Mutating a minibinder against a Lachnellula RNase III domain-containing protein

The target is an RNase III domain-containing protein from Lachnellula, possibly a single domain of it. The binding site is a mostly helical surface that mixes nonpolar, polar and charged side chains.

Target sequence: MMVKSKAVVVPEVEKIMNYRCKNPELCWEALQGKQPGKYPEGNKRLAMLGDKTMAHAQLKKWYVSGLNTEAGSQIVSSLGANWHLTMRGKQLGLDRLINPGPAQKGLVSDFLVADTMEALVGAVEMDGATKEELEEVMERLGVL

Starting minibinder, 64 residues long: MEKLLKEIEKNPSSAFAKLAKAANDPSMSDEDKEKILEALRIFLKRSPSGNAEDILRAVRKILR

Backbone model:
Amino acid sequence: MMVKSKAVVVPEVEKIMNYRCKNPELCWEALQGKQPGKYPEGNKRLAMLGDKTMAHAQLKKWYVSGLNTEAGSQIVSSLGANWHLTMRGKQLGLDRLINPGPAQKGLVSDFLVADTMEALVGAVEMDGATKEELEEVMERLGVL
Amino acid sequence: MEKLLKEIEKNPSSAFAKLAKAANDPSMSDEDKEKILEALRIFLKRSPSGNAEDILRAVRKILR
């Protein structure tokens, strides 16, 4: 049974992303479910940002592809779908690195796994990653 | 998945549309949906300059 401290889980997530956070507090925030104190909504603010970061990157690639707007919409909806984000997050082992918060009694829900995928993208963007670093992270997470 | 591959072989120009529809099909298994999404990512990465036959070959390999 592993203690889920910042000093343990952040390096593990950085290994998964192949990206080292300059501000590890952002990566730590991305791993949080709802809880009293510093993160009352858990990672949801980062997830909101990350959802748009992902869509923007996906649409830039779609624009270059020359595919029509229906295809663009389908790409964004498919790569950002909760089932995909959940499945990929579990394959990456993120579910065992997430802090679900006290109300969840240790349970990491599918929704929280999906939100964490988006929140990690948001965290990497807020950390000041280059365009290339951010795209590489999104590719490793399976969303670009 | 075999049905999807057969449909794509019949009409390769519709491959992207059929893959996108299948990715959103709730009756499709999560494992198959992941393969379909990987195929869509191939189209996304290669379409403006890639050879259409090479793209479809890579897609068919992913879908098995």
């Amino acid at each position: 049974m592993m203690v889920k401290s910042k000093a343990v889980v952040v390096p593990e997530v950085e290994k998964i992303m192949n990206y080292r956070c300059k501000n590890p507090e952002l990566c730590w925030e991305a791993l949080q479910g709802k809880q009293p104190g510093k993160y009352p909504e858990g990672n949801k603010r980062l997830a909101m940002l990350g959802d748009k970061t992902m869509a923007h990157a996906q649409l830039k690639k779609w624009y270059v592809s020359g595919l029509n707007t229906e295809a663009g919409s389908q790409i964004v909806s498919s790569l950002g779908a909760n089932w995909h984000l959940t499945m990929r997050g579990k394959q990456l082992g993120l579910d065992r690195l997430i802090n679900p918060g006290p109300a969840q009694k240790g349970l990491v829900s599918d929704f929280l796994v999906a939100d964490t995928m988006e929140a990690l993208v948001g965290a990497v963007e807020m950390d000041g990653a280059t365009k290339e670093e951010l795209e590489e992270v999104m590719e490793r997470l399976g969303v670009l | 998945m075999e049905k999807l591959l057969k449909e794509i072989e019949k009409n390769p120009s519709s491959a992207f549309a059929k893959l996108a529809k299948a990715a959103n099909d709730p009756s499709m298994s999560d494992e198959d949906k992941e393969k379909i999404l990987e195929a869509l990512r191939i189209f996304l990465k290669r379409s403006p300059s890639g050879n259409a036959e090479d793209i479809l070959r890579a897609v068919r390999k992913i879908l098995r």

All structures and binding effects described here are computed predictions, not measurements. Each design is made from, and compared with, the best one so far, called the reference. Mutated positions always belong to the binder.

In the binder's third helix, L37 rests on target S78, W83 and H84, while R41 touches target L79 and G142 and hydrogen-bonds to the backbone of E139 and L144. Is L to D at position 37, with R to I at position 41, an upgrade? No, it is a predicted downgrade. No reliable bound arrangement emerges. Burying a charge and losing backbone hydrogen bonds could both contribute.

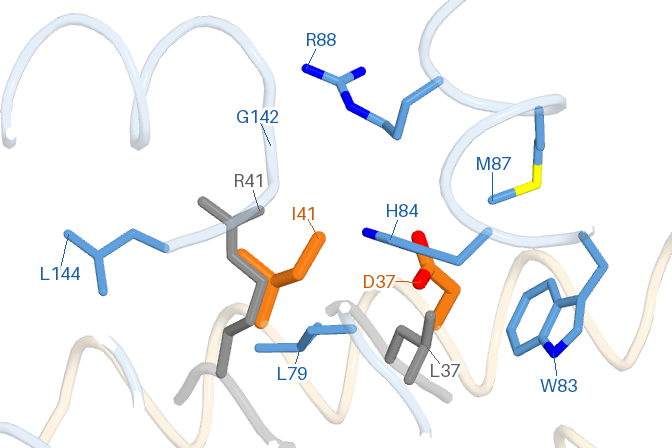
R to I at position 41 and L to D at position 37, with old side chains gray, new ones orange, and target residues, including L79, W83 and H84, blue. These views use one predicted model apiece and draw its polar contacts as dashes; the description keeps to bonds found in a majority of the models.

Binder K33 lies against target W83, and R41 reaches the target backbone. Would K to N at position 33, with R to Y at position 41, hurt binding? Yes, it is predicted to hurt. The binder's placement becomes uncertain, perhaps because tyrosine cannot reproduce arginine's hydrogen bonds or asparagine covers less of the tryptophan.

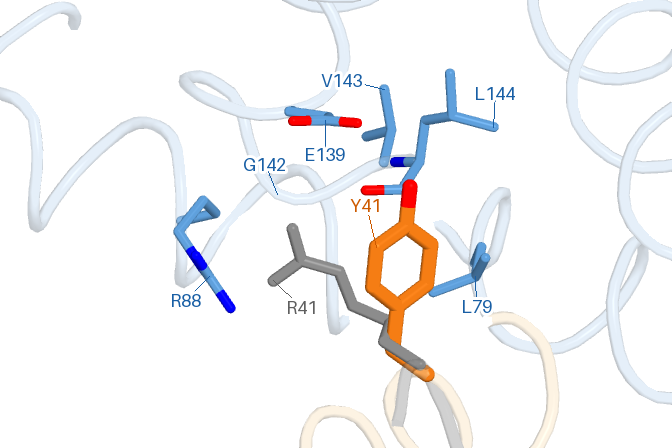
R to Y at position 41, laid onto the earlier pose, near target L79, R88, E139 and L144.

Binder L37 sits among target S78, W83 and H84. Does binding rise after L to H at position 37 alone? No, predicted binding falls, and no dependable complex forms in the model. A polar ring probably suits this spot less well than leucine does.

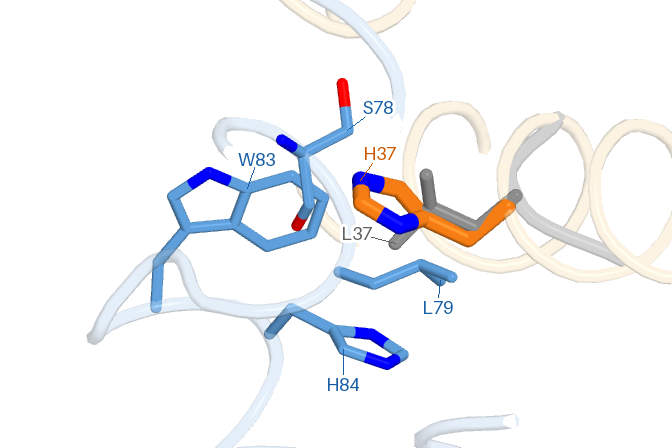
L to H at position 37, with target S78, L79, W83 and H84.

Binder D30 and E34 both touch target M87, and E34 also forms a hydrogen bond with target H84 and a salt bridge with R88. Is a design with D to Y at position 30 and E to M at position 34 at least as good as the reference? Yes, and it is predicted to surpass it by far. Y30 meets target W83, and M34 spreads across W83, H84, M87 and R88. Binder E38 now pairs with target R88, and L37 reaches target L79. Nonpolar side chains likely suit this patch better than acids. Both mutations carry forward.

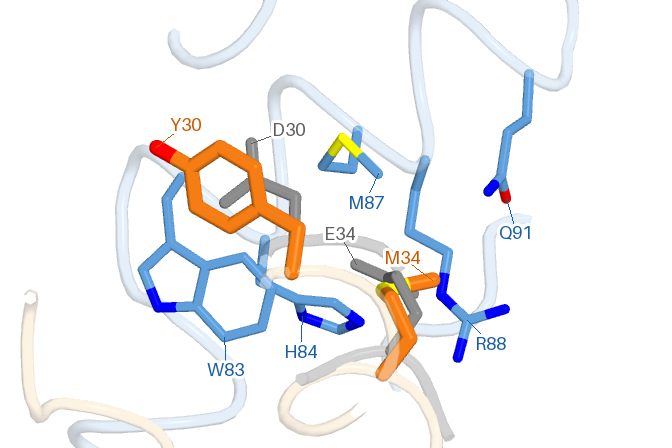
E to M at position 34 and D to Y at position 30, with target W83, H84, M87 and R88.

N24, in the binder's second helix, hydrogen-bonds to target S77 and touches S78, while binder F43 contacts target L67. Do N to S at position 24 and F to L at position 43 make a stronger binder? No, a weaker one is predicted. S24 only grazes the target and L43 has no lasting contact, suggesting that the smaller side chains lack reach.

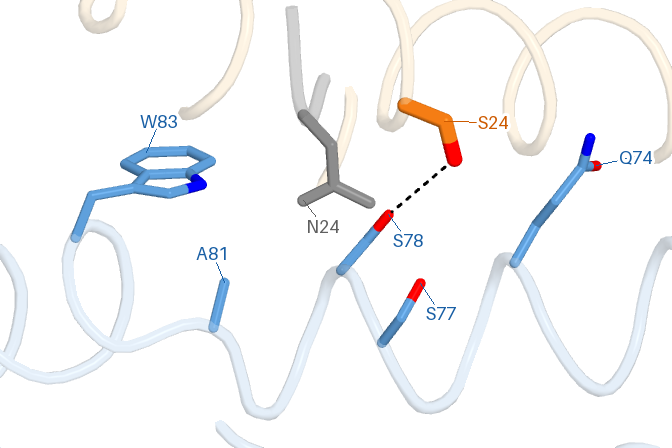
N to S at position 24, with target Q74, S77 and S78.

Binder K33 and M34 share target W83, and M34 also covers H84, M87 and R88. Does K to R at position 33, with M to E at position 34, strengthen binding? No, modelled binding gets weaker. R33 stays on W83, and E34 regains its hydrogen bond to H84 but not its salt bridge. Losing methionine's nonpolar packing is a plausible cause, though the mutations are not separated.

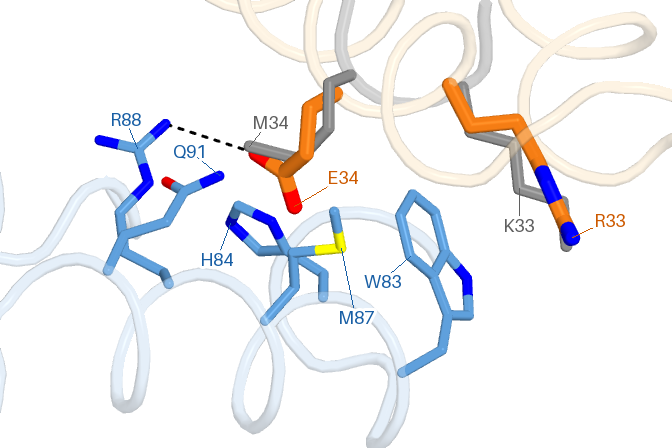
M to E at position 34 and K to R at position 33, with target W83, H84, M87 and R88.

A17, in the binder's second helix, sits against target E70 and A71, and K33 against target W83. Is A to G at position 17, with K to I at position 33, an upgrade? No, it is a large predicted downgrade, with no trustworthy placement of the binder. Glycine and branched isoleucine may each make their helix less stable.

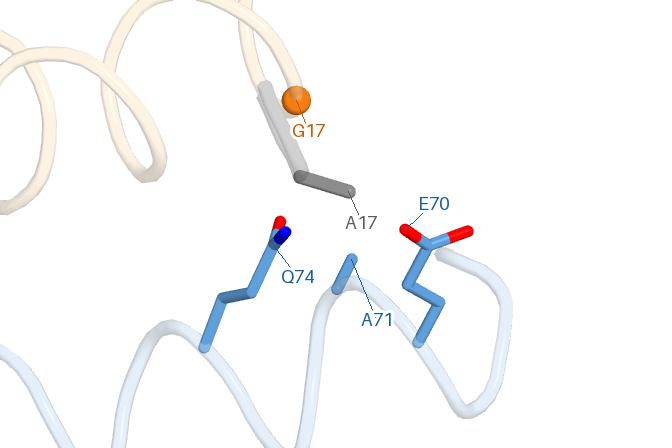
A to G at position 17, with target E70, A71 and Q74.

Binder E38 forms a salt bridge with target R88, and R41 bonds to the target backbone at E139 and L144. Would E to R at position 38, with R to M at position 41, hurt binding? Yes, it is predicted to hurt badly. The new contacts are uncertain, but R38 would probably repel target R88, and methionine's side chain cannot donate hydrogen bonds.

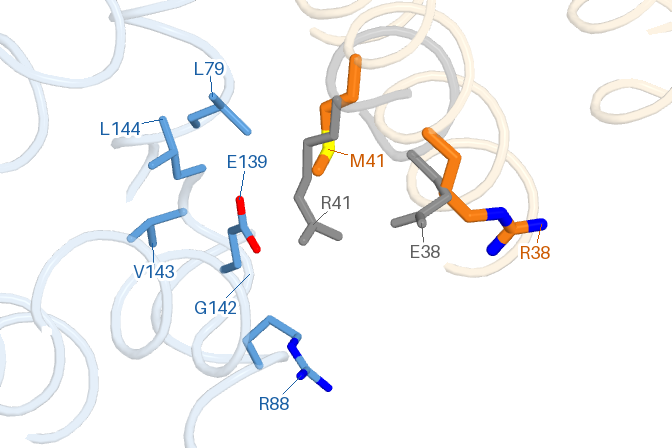
R to M at position 41 and E to R at position 38, with target L79, R88, E139 and L144.

Binder L44, late in the third helix, nestles against target K61, W62 and I75, while K33 flanks target W83. Does binding rise after K to V at position 33 and L to N at position 44? No, computed binding falls steeply, leaving no clear bound arrangement. Asparagine may be too polar for this spot, and both new residues favor helices less.

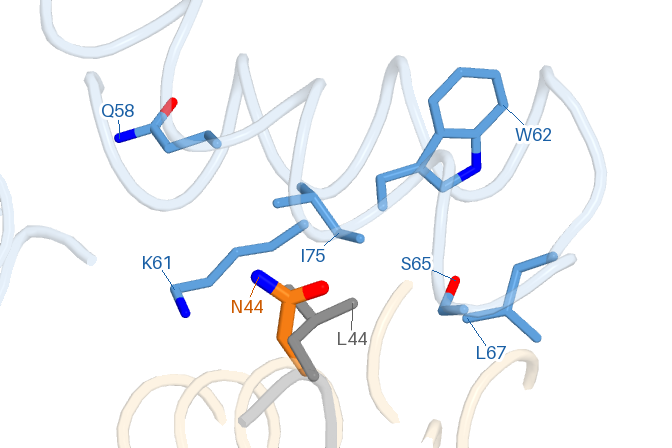
L to N at position 44, with target K61, W62 and I75.

Binder R41 spans target L79, G142 and L144, and L44 meets target K61, W62 and I75. Does a design with R to A at position 41 and L to F at position 44 at least match the reference? No, it is predicted to fall far short. The binder cannot be placed reliably. Alanine gives up arginine's hydrogen bonds, and a rigid ring may fit poorly at position 44.

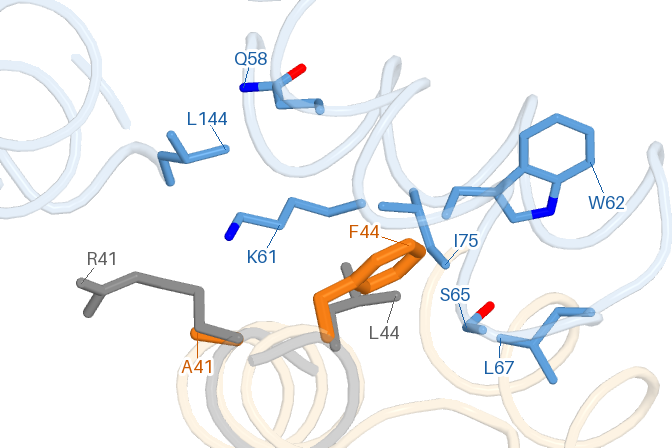
R to A at position 41 and L to F at position 44, laid onto the earlier pose, near target K61, W62, I75 and L144.

Binder A17 touches target E70 and A71, and N24 hydrogen-bonds to target S77. Do A to Y at position 17 and N to M at position 24 make a stronger binder? No, a far weaker one is expected, and its position is unresolved. Tyrosine might crowd a close approach, while methionine forfeits the hydrogen bond.

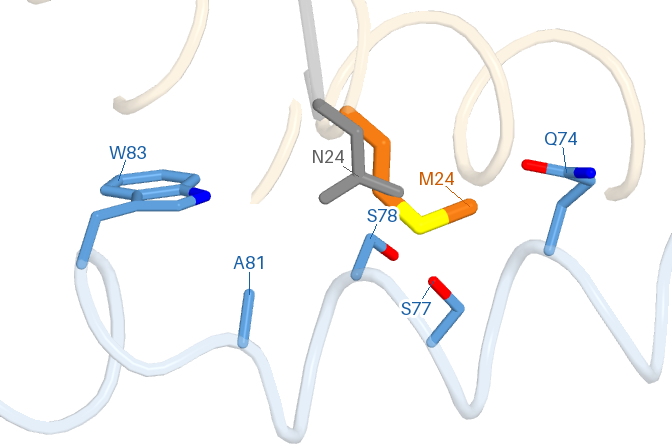
N to M at position 24, laid onto the earlier pose, near target Q74, S77 and S78.

Binder M34 covers target W83, H84, M87 and R88. Does M to I at position 34 strengthen binding? No, predicted binding gets weaker. Isoleucine keeps only M87. Being nonpolar is apparently not enough here, and methionine's length and flexibility seem to matter.

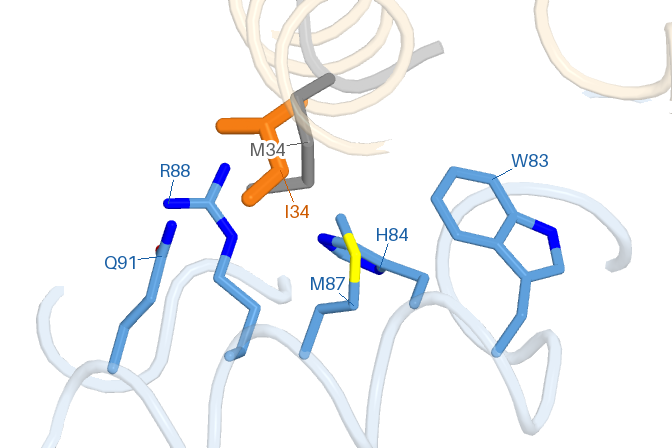
M to I at position 34, with target W83, H84, M87 and R88.

Binder A17 abuts target E70 and A71, and R41 holds the target backbone. Is A to S at position 17, with R to L at position 41, an upgrade? No, it is a computed downgrade. S17 makes no consistent contact. L41 still touches target L79 and L144 but lacks the hydrogen bonds, which packing alone may not replace.

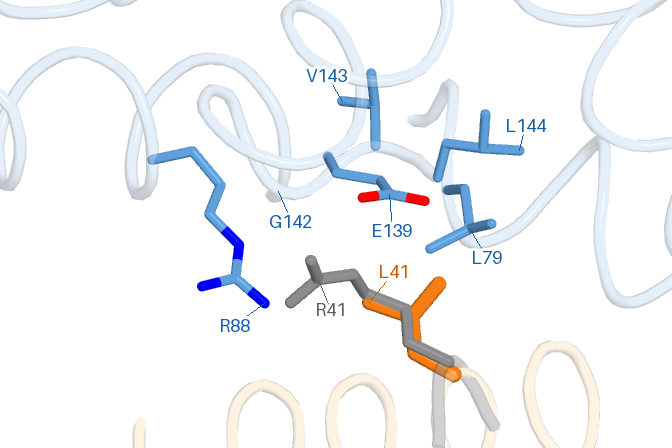
R to L at position 41, with target L79, E139, G142 and L144.

F16, in the binder's second helix, leans on L67 in a target loop. Would F to M at position 16 hurt binding? No, it is actually predicted to help. M16 keeps that contact, binder N24 gains a hydrogen bond to target Q74, and binder L40 leaves target I75. These small shifts do not clearly explain the gain. This design becomes the reference.

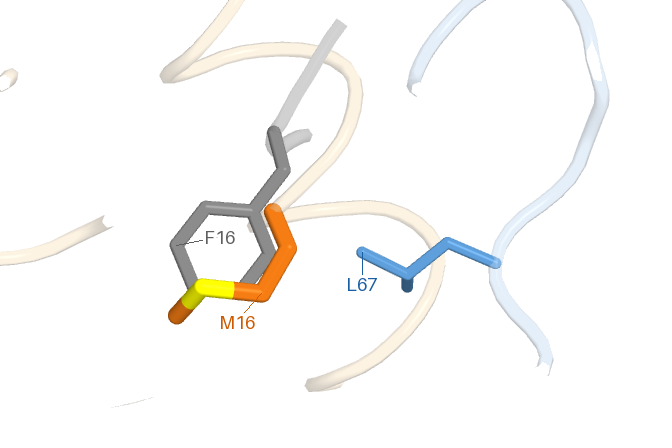
F to M at position 16, with target L67.

Binder K33 contacts target W83, and L44 contacts target K61, W62 and I75. Does binding rise after K to R at position 33 and L to M at position 44? Yes, predicted binding rises. R33 remains on W83, while M44 keeps K61 and I75 and trades W62 for target Q58 and L79. Binder M16 shifts to target S65, and A17 takes up target L67. A flexible nonpolar chain may fit better at position 44, but neither mutation can take sole credit. Both carry forward.

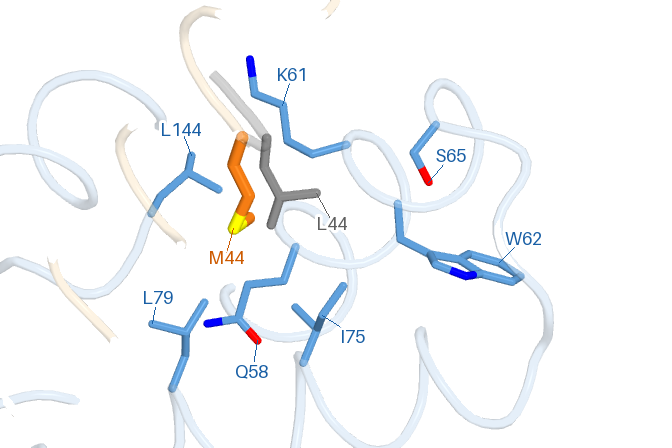
L to M at position 44, with target Q58, K61, W62, I75 and L79.

K45, in the binder's third helix, forms a salt bridge with target E139. Does K to V at position 45 give a binder at least as good as the reference? No, it is predicted to fall short. Valine makes no lasting target contact, so the lost charge pair is the likely cost.

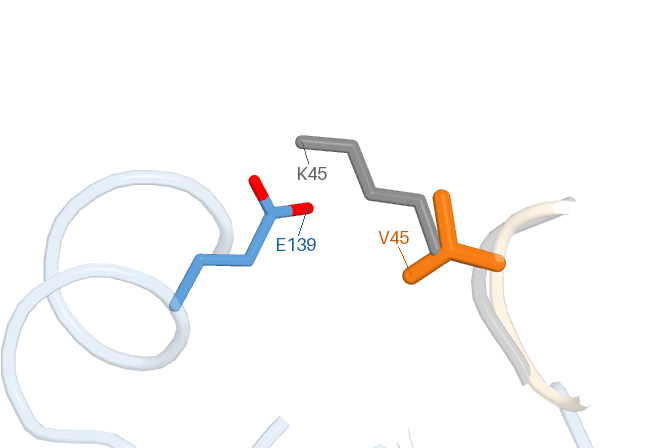
K to V at position 45, with target E139.

A20, in the binder's second helix, tucks against target Q74 and I75. Does A to K at position 20 make a stronger binder? No, a far weaker one is predicted. Lysine hydrogen-bonds to target Q74 and S77, but binder M16, A17 and K21 lose their respective contacts with target S65, L67 and Q74. Its bulk probably unseats the helix.

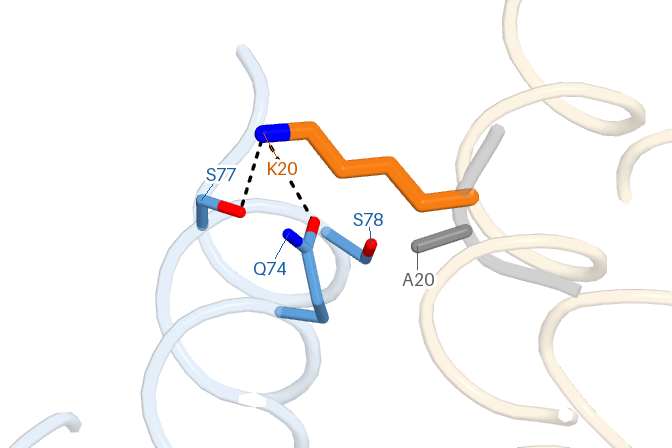
A to K at position 20, with the old binder laid onto the new pose, near target Q74, S77 and S78.

Binder K21 lies along target Q74, and L37 among target S78, L79, W83 and H84. Does K to T at position 21, with L to M at position 37, strengthen binding? No, modelled binding gets weaker. M37 keeps the same partners, while T21 hardly reaches Q74. That loss may be responsible, though methionine could also fit less snugly.

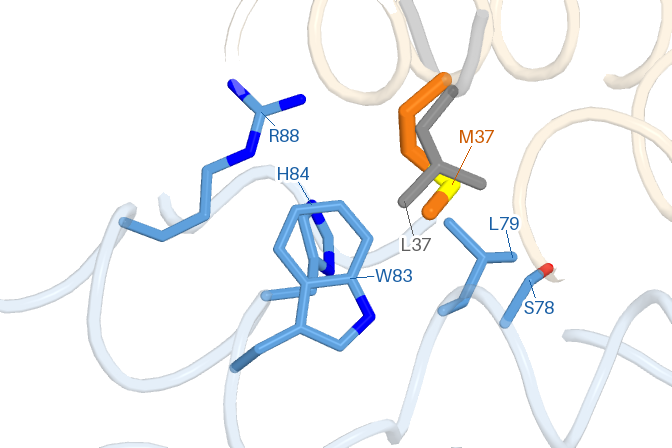
L to M at position 37, with target S78, L79, W83 and H84.

Binder Y30 rests on target W83 and M87. Is Y to V at position 30 an upgrade? No, the prediction is more of a sidegrade, and the reference stays. Valine touches the same residues, suggesting that an aromatic ring is not required here.

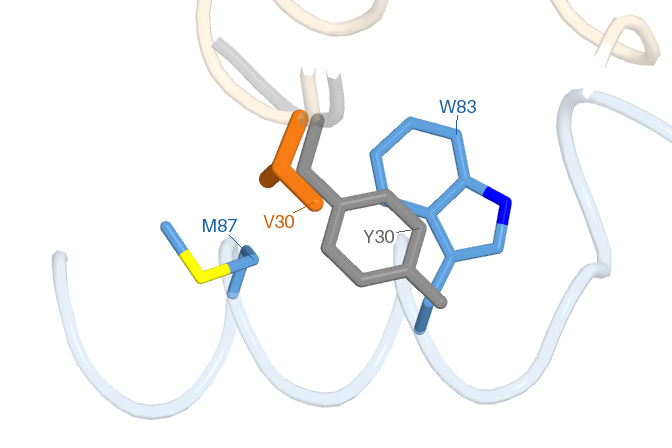
Y to V at position 30, with target W83 and M87.

The best design carries M16, Y30, R33, M34 and M44, and is predicted to bind far better than the start.

Its sequence: MEKLLKEIEKNPSSAMAKLAKAANDPSMSYEDRMKILEALRIFMKRSPSGNAEDILRAVRKILR

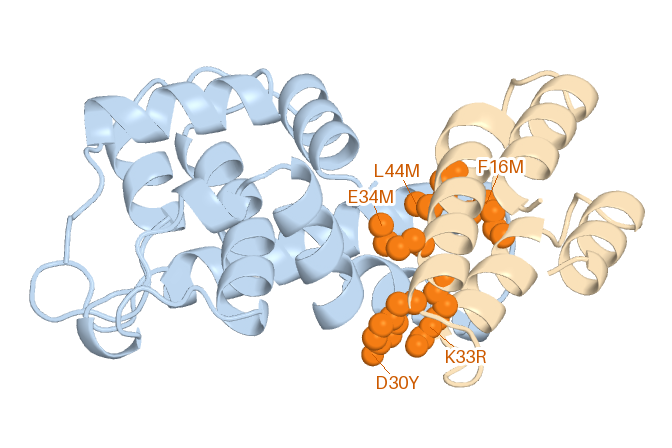
The final complex, with the target pale blue, the binder pale orange, and side chains that differ from the start as orange spheres.

The predictions favor nonpolar coverage of the target's W83 and M87 patch, with methionine at binder position 34, leucine at 37, and tyrosine or valine at 30. They also favor methionine at 16, and methionine at 44 together with arginine at 33. Around this core, the favored design keeps binder E38 paired with target R88, K45 with target E139, N24 with target S77, and R41 with the target backbone. Every design replacing R41 fares worse, although each also carries another mutation.

The predictions argue against aspartate or histidine at binder position 37, glutamate or isoleucine at 34, and giving up the salt bridge at 45. Where the second helix approaches the target closely, they favor keeping alanine at 20 and, less certainly, at 17, rather than adding bulk.